The target is D3H64_05720, a UPF0122 family protein from Atopobacter sp. AH10. Its site is a largely helical surface that mixes hydrophobic and charged side chains, and the binder set against it is a 68-residue minibinder with two helices.

Target sequence: MMLEKTKTMNRLLDSYGKLLTDKQLAYMLDYYEEDFSLGEIAENYSVSRQAVYDAIKKAEQLLTHYEEVVGFLELEARKQEAIKKLRSYQEENYPKDLELATLIDALG

Starting binder sequence: SSELKKARKLYKIAKKLKRYIIKRIKENEEEDDEDEDEEDEDEIEEVLDFIEIIMEYPIRSIFLLQLQ

The predicted pose of the binder on its target:
């Protein structure tokens, strides 16, 4: 069972979750990481299902907005691709340069 | 913090790499009497751009840590 939105939201939570209120973060983790239903979360916190839903939707909008402004996940992807390109460059042009290979390996 | 130390380390390594690649490019220009190839100049520009992306990442990581 593949949940593409869940994967996306968990990545956003990893990067930006501390910018949410404690309530928003708790509901988002229960919903997206623990796979609790809105009803289960509402029962656990003694609030209405609508209150949980509203808080989750607001948190989703905030996380998406933070990535639109900061772009950290996009930059992380570009960094990984850049490292791959540097390895190809070293292998093609300086295959025996161990110092260069070591520096590229240290990037992660 | 551990995340801050990792970001600082990555930045230092990327900066060393930039210096090293610039040095190697200059060495090749001095040893190769054949003229510059348009593909070589474009590839060098791309390589330097890749390093700038890698240097940008730890800067933004530190910024994000400071917001939290």
């Amino acid at each position: 069972m593949m949940l593409e939105k869940t994967k996306t939201m968990n990545r956003l939570l990893d990067s930006y979750g501390k910018l949410l209120t404690d309530k928003q973060l708790a509901y988002m983790l229960d919903y997206y990481e623990e796979d609790f239903s809105l009803g289960e979360i509402a029962e656990n916190y003694s609030v209405s299902r609508q209150a949980v839903y509203d808080a989750i939707k607001k948190a989703e909008q905030l996380l998406t907005h933070y990535e639109e402004v900061v772009g950290f996940l996009e930059l992380e992807a570009r960094k990984q691709e850049a490292i791959k390109k540097l390895r190809s460059y070293q292998e093609e042009n300086y295959p025996k340069d161990l110092e260069l290979a070591t520096l590229i390996d240290a990037l992660g | 913090s551990s995340e801050l130390k990792k970001a600082r380390k990555l930045y230092k390594i990327a900066k060393k790499l930039k210096r090293y690649i610039i040095k190697r490019i200059k060495e090749n220009e001095e040893e190769d009497d054949e003229d510059e190839d348009e593909e070589d100049e474009d590839e060098i520009e791309e390589v330097l751009d890749f390093i700038e992306i890698i240097m940008e990442y730890p800067i933004r990581s530190i910024f994000l840590l400071q917001l939290q």

The binder's first helix lies along the target's C-terminal L100, L103, I104 and L107 and reaches Y94 and D97 in the preceding loop. Its second helix runs from the target's Y89 past L86, K85, A82 and K79 to L75 and F72, ending near the target's S15 and Y16. All structures and changes in binding described here are predictions from a computational model, and none has been observed experimentally.

Round 1 applies R24H, F50Y and L64H to the starting design, and the variant comes out far behind in the prediction. Binder H24 keeps neither the arginine's salt bridge to target D97 nor its contact with Y94. Binder Y50 still meets target A82 and K85 but leaves L86, while H64 trades the leucine's packing against target S15, Y16 and F72 for a hydrogen bond to the S15 backbone. With losses at both ends and in the middle of the interface, no single substitution can be blamed.

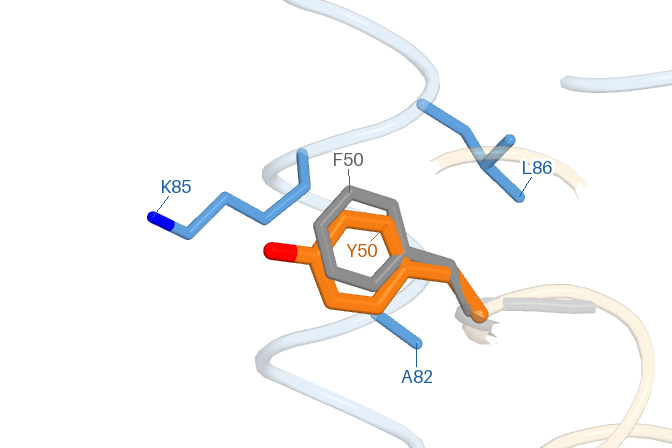
F50Y beside target A82, K85 and L86, with the old side chain in gray, the new one in orange and target residues in blue. Here and below, any dashes link polar atoms that lie close in one sampled model; the text goes by what most predictions agree on, which may be fewer bonds.

Round 2 tries K16A in the first helix, which is predicted to be neutral. Lysine and alanine both only graze target L103, so the long side chain seems to add little. The starting design remains the running best.

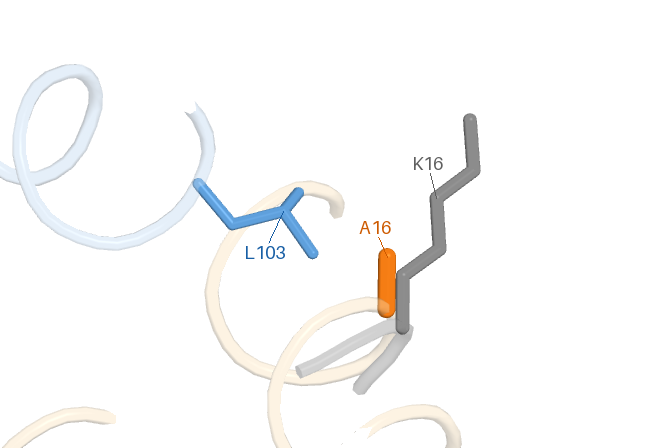
K16A near target L103.

In round 3, I54L in the second helix makes predicted affinity fall sharply. The isoleucine sits among target K79, A82, I83 and L107, whereas leucine reaches only L75 and K79. Nearby, binder F50 loses target L86 and binder I53 loses target A82. Since the two side chains are equal in size, shape is the likely cause: leucine branches farther from the backbone and may keep the helix from seating as before.

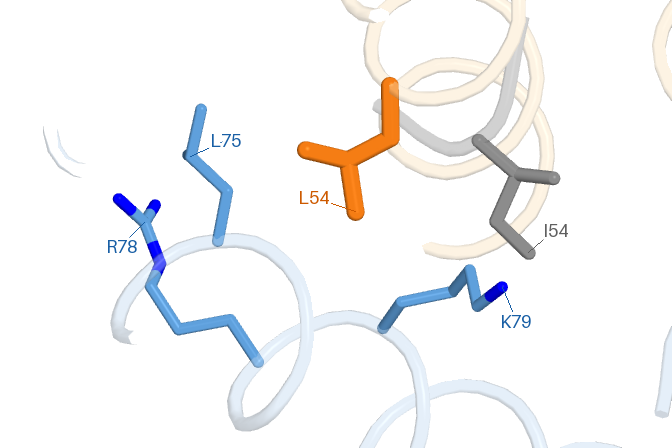
I54L with target L75, R78 and K79, the old binder laid onto the new pose.

Round 4 combines L17P, F50W and I51L, and the result is predicted to bind far worse. Beforehand, binder L17 nestles against target L103, I104 and L107, and binder F50 and I51 share target L86. The variant cannot be placed reliably, so its contacts are unknown. Proline lacks the backbone NH that a helix uses for hydrogen bonding and is a natural suspect, but the other substitutions may contribute.

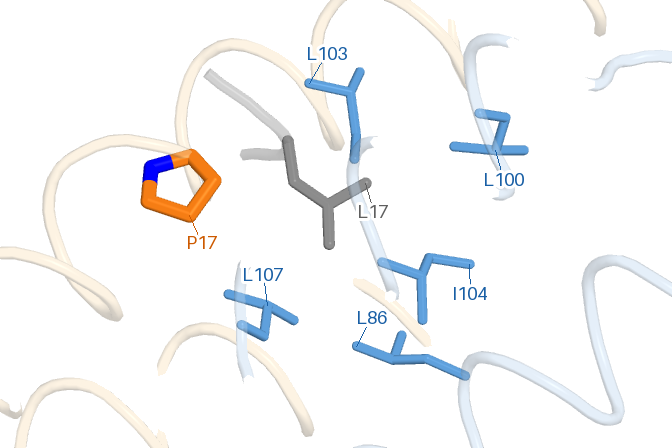
L17P with target L86, L100, L103, I104 and L107.

Round 5 makes the substitution I54V, and the predicted effect is positive. Valine retains target K79 and L107 while giving up A82 and I83, so added contact does not explain the gain. It branches at the beta carbon as isoleucine does, and may offer a suitable shape with less crowding. I54V is carried forward in the new running best.

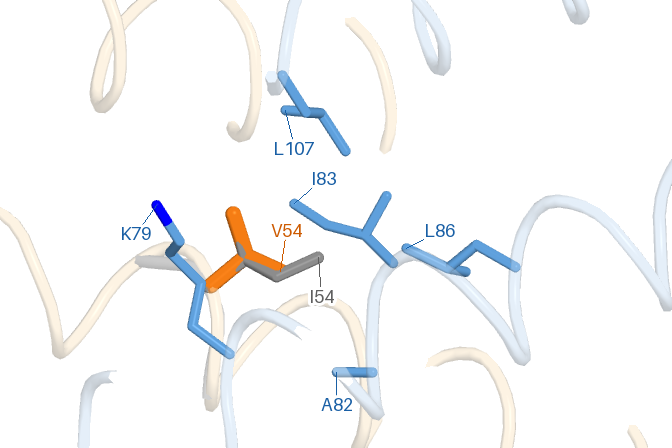
I54V among target K79, A82, I83, L86 and L107.

Round 6 brings Y57H, R60Q and L64V to the far end of the second helix, with a strongly negative predicted effect. The original residues surround target F72, and binder R60 also hydrogen bonds to the backbone of target V70 and G71. None of the replacements holds a lasting contact, and the binder shifts on the target. The shorter side chains probably cannot cover this patch together, though their separate costs are unknown.

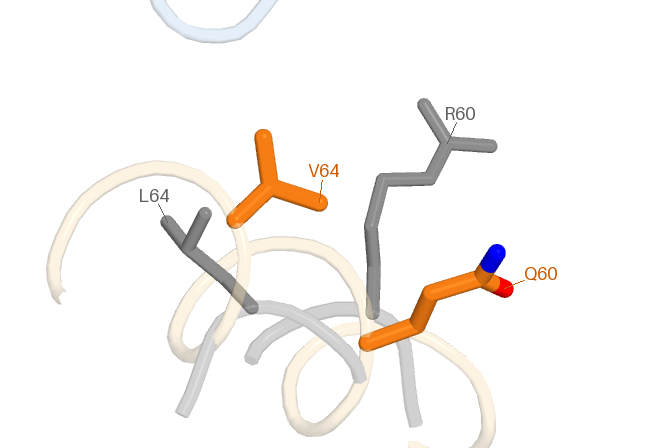
R60Q and L64V, with the old binder laid onto the new pose and no target residue close enough to draw.

In round 7, L17D is predicted to be highly deleterious. The leucine faces target L103, I104 and L107, while the aspartate variant has no dependable bound arrangement. Burying a carboxylate there would strip away its water without supplying a polar partner, a plausible reason for the loss.

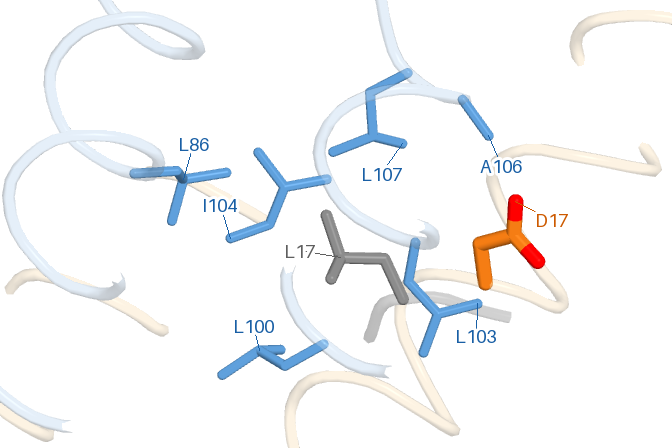
L17D with target L86, L100, L103, I104, A106 and L107.

Round 8 tests I21V, which comes out about level in the prediction. Isoleucine rests against target L100 and valine only brushes it, suggesting that close packing here is dispensable. The running best keeps I21.

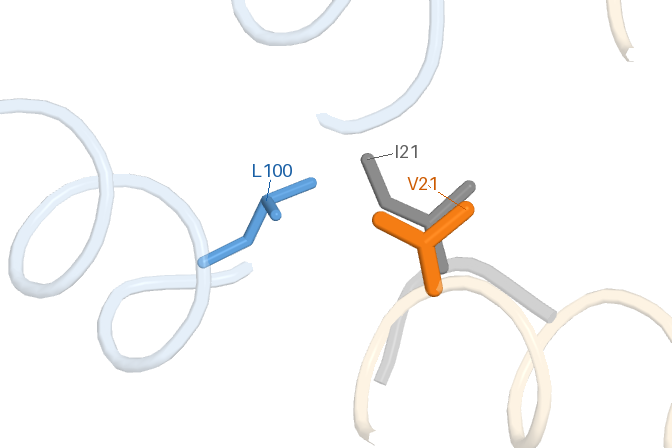
I21V beside target L100.

Round 9 introduces V54E, and predicted affinity falls steeply. Valine lies against target K79 and L107, but no trustworthy placement emerges with glutamate. Although a nearby lysine might seem to invite an acid, the surroundings are mostly nonpolar, as is the lysine's own stem. Taken with the leucine result, this suggests a preference for a compact, beta-branched hydrophobic residue.

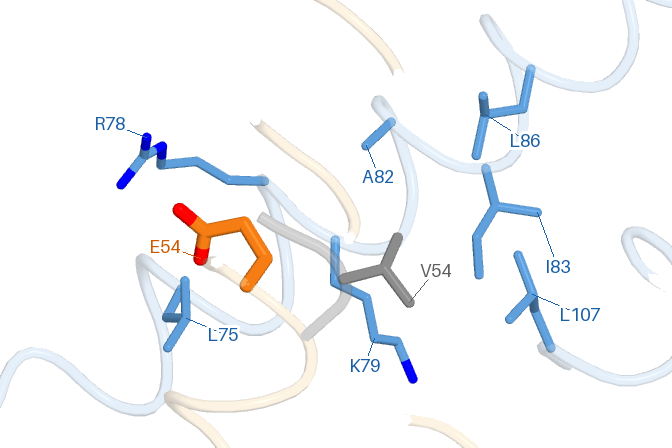
V54E with target residues including K79, A82, I83 and L107, the variant laid onto the earlier design's pose.

Round 10 joins E43R, F50V and L64Y in a design that comes out far behind in the prediction. Binder R43 loses the glutamate's contacts with target Y89 and N93. Binder V50 only skims target R78 and A82, where phenylalanine covers A82, K85 and L86. Binder Y64 meets target V70 instead of S15, Y16 and F72, and binder Y57 also slips off target F72. The damage is too widespread to assign to one substitution.

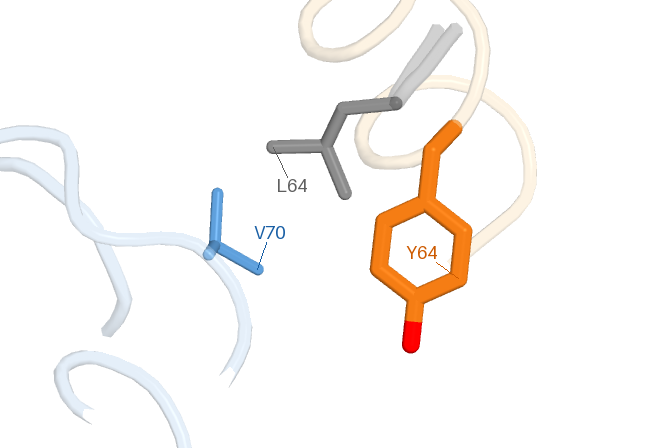
L64Y near target V70, the old binder laid onto the new pose.

With E56D, the round 11 design is predicted to bind worse. Both acids touch target L75, but binder R60 loses its hydrogen bond to the backbone of target G71. The longer glutamate may help position that arginine, a helical turn away, though this small change in contacts is an uncertain explanation.

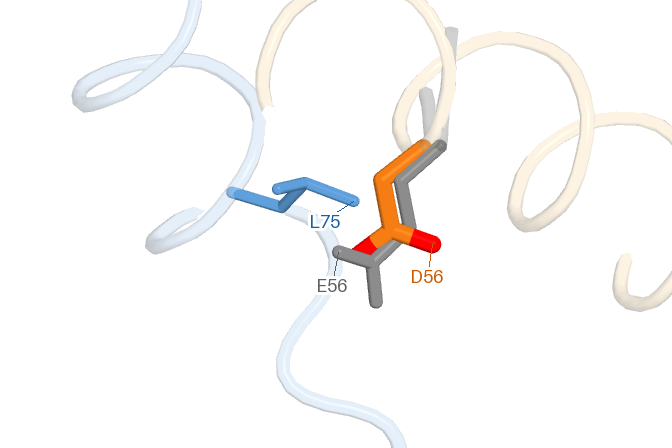
E56D beside target L75.

Round 12 combines I13T, E43Q and F50N, and predicted affinity rises. Binder T13 preserves the contacts with target A106 and L107, and binder N50 those with target A82, K85 and L86. Binder Q43 stays against target Y89, losing a hydrogen bond to N93 but removing a negative charge from beside target E92. A salt bridge also appears between binder E46 and target K85. Better electrostatics may account for the gain, although no substitution is isolated. All three join I54V in the running best.

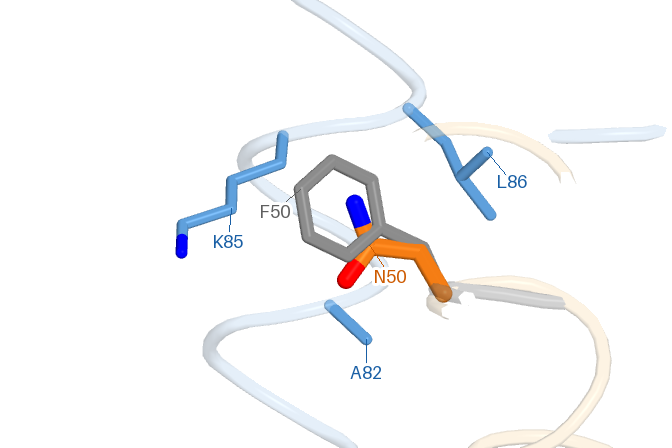
F50N with target A82, K85 and L86.

Round 13 tries N50R, and the predicted effect is negative. Arginine touches target A82, K85 and L86 as asparagine does, but puts a positive charge beside K85, whose salt bridge to binder E46 disappears. Repulsion of that lysine is a reasonable explanation.

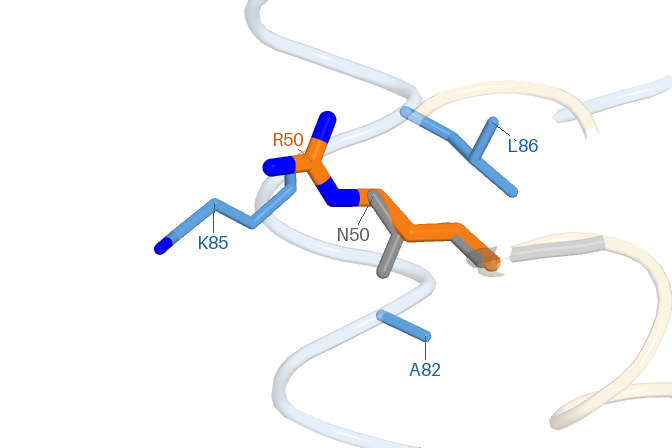
N50R with target A82, K85 and L86.

In round 14, Y20K, R24L and S61A together are predicted to be deleterious. Binder K20 replaces the tyrosine's hydrogen bond to target D97 with salt bridges to D97 and E99. Binder L24 keeps target Y94 but cannot pair with D97, and binder A61 touches target F72 as serine does. The new salt bridges, probably exposed to water, apparently do not make up for what is removed.

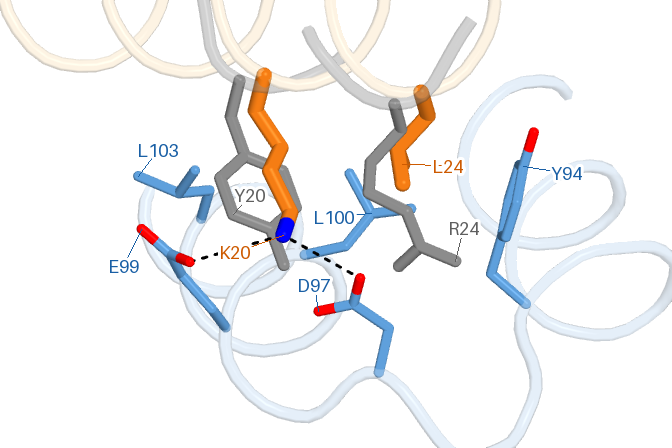
Y20K and R24L with target Y94, D97, E99, L100 and L103.

Round 16 is preceded by a single substitution, R60W in round 15, which comes out behind in the prediction. Tryptophan covers the same target residues, V70, F72 and L75, but lacks the arginine's hydrogen bond to the V70 backbone, and binder L64 loses target S15. Arginine seems to suit this spot by combining a flexible stem for packing with a polar tip that reaches the backbone.

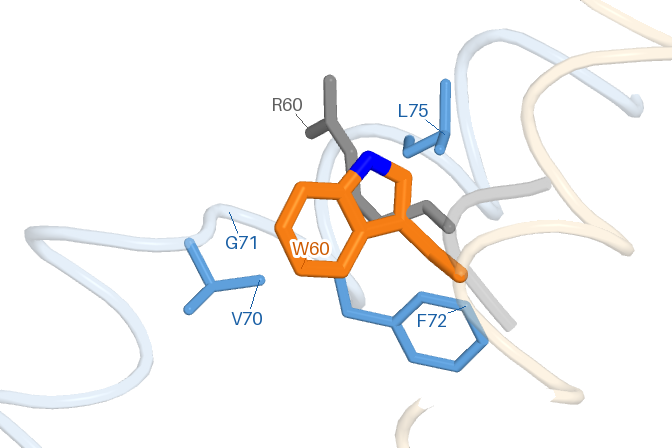
R60W with target V70, G71, F72 and L75.

Round 16 makes K23R, R24L and I44F, leaving predicted affinity about the same and the running best unchanged. Binder positions 23 and 44 have no persistent contact before or after. Binder L24 again keeps target Y94 and gives up the salt bridge to D97. That bridge therefore looks dispensable here, and R24L alone is unlikely to explain round 14.

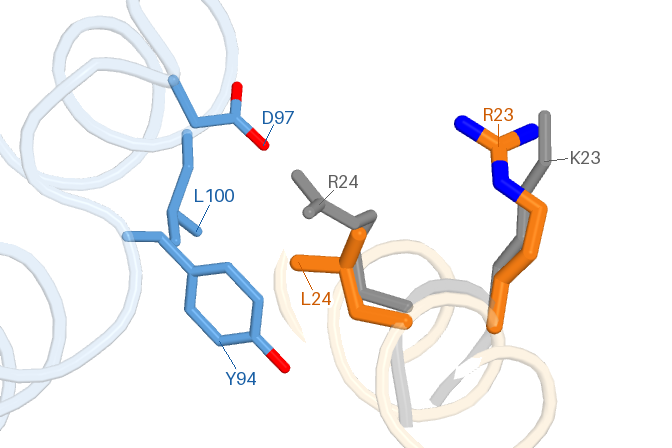
R24L and K23R with target Y94, D97 and L100.

Round 17 groups K16A, Y20K and V47A, a set that is predicted to be neutral and is not kept. Binder A16 draws back from target L103, binder A47 still reaches target Y89, and binder K20 again pairs with target D97 and E99. Elsewhere, binder Q43 gains hydrogen bonds to target E92 and N93, and binder L17 exchanges target L107 for L100. Gains and losses may cancel. Since Y20K is tolerated here, round 14 could reflect S61A or the joint replacement of Y20 and R24.

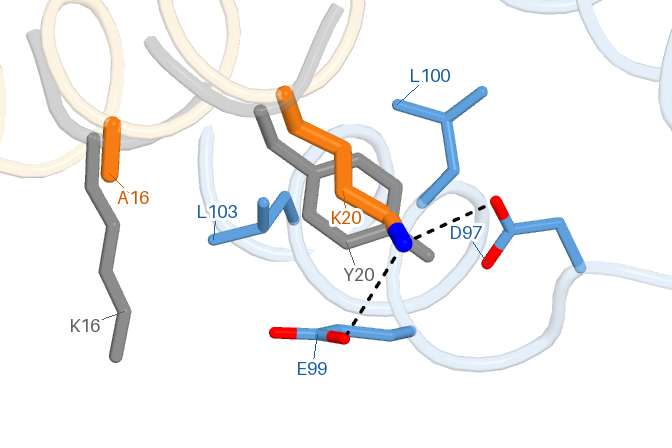
Y20K and K16A with target D97, E99, L100 and L103.

Round 18 applies R24K, E46D and L64Y, and the variant is predicted to bind much worse. Binder K24 preserves the arginine's contacts, but the shorter D46 loses the salt bridge to target K85. Binder Y64 keeps target F72 while moving from S15 and Y16 to L19. Binder Y57 then lacks its contact with target F72, and binder Q68 lets go of target S15 and K18. Y57 loses the same contact in round 10, hinting that tyrosine at 64 crowds this end, though it is never tested alone.

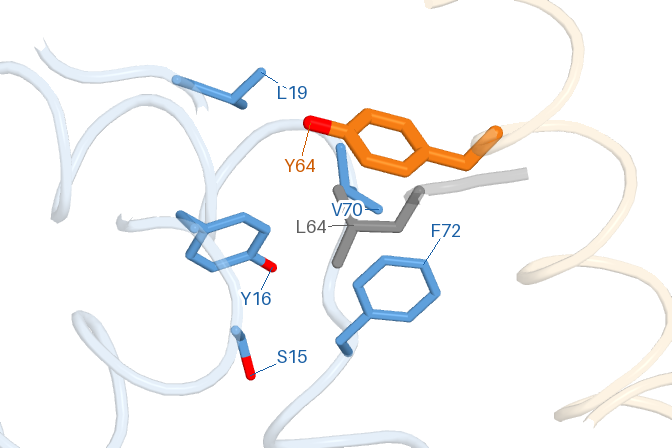
L64Y with target S15, Y16, L19, V70 and F72.

The best design overall is the one from round 12, carrying I13T, E43Q, F50N and I54V. It comes out far ahead of the starting design in the prediction, and its interface is modelled with confidence.

Final binder sequence: SSELKKARKLYKTAKKLKRYIIKRIKENEEEDDEDEDEEDEDQIEEVLDNIEIVMEYPIRSIFLLQLQ

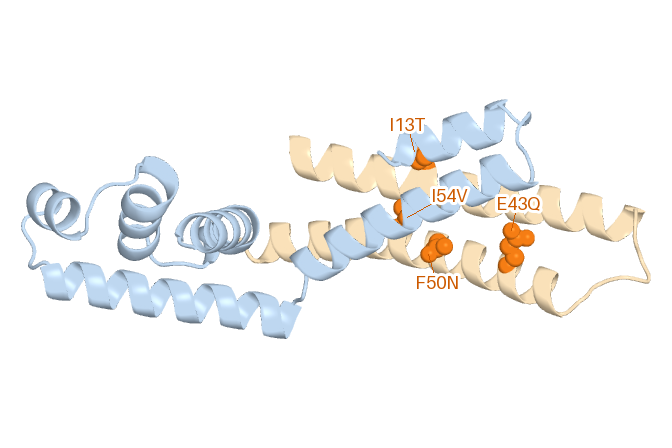
The whole final complex, with the target in pale blue, the binder in pale orange and the side chains that differ from the start as orange spheres.

For this target, the predictions favor a closely fitted hydrophobic center. The clearest evidence is for leucine at binder position 17, against target L103, I104 and L107, and a small beta-branched residue at 54, where valine leads isoleucine and leucine trails far behind. Around target F72, they favor keeping binder Y57, R60 and L64 together, with arginine reaching the target backbone and glutamate rather than aspartate at 56. Along target K85 to E92, they favor neutral polar residues at binder positions 43 and 50 and a glutamate at 46 to pair with the lysine, though this rests mostly on combined substitutions. Binder positions 16 and 21 accept smaller side chains, and 20 and 24 show some latitude when changed separately. The predictions argue against acids at 17 or 54, arginine at 50 and tryptophan at 60 and, less directly, against proline in the first helix or replacing the leucine at 64.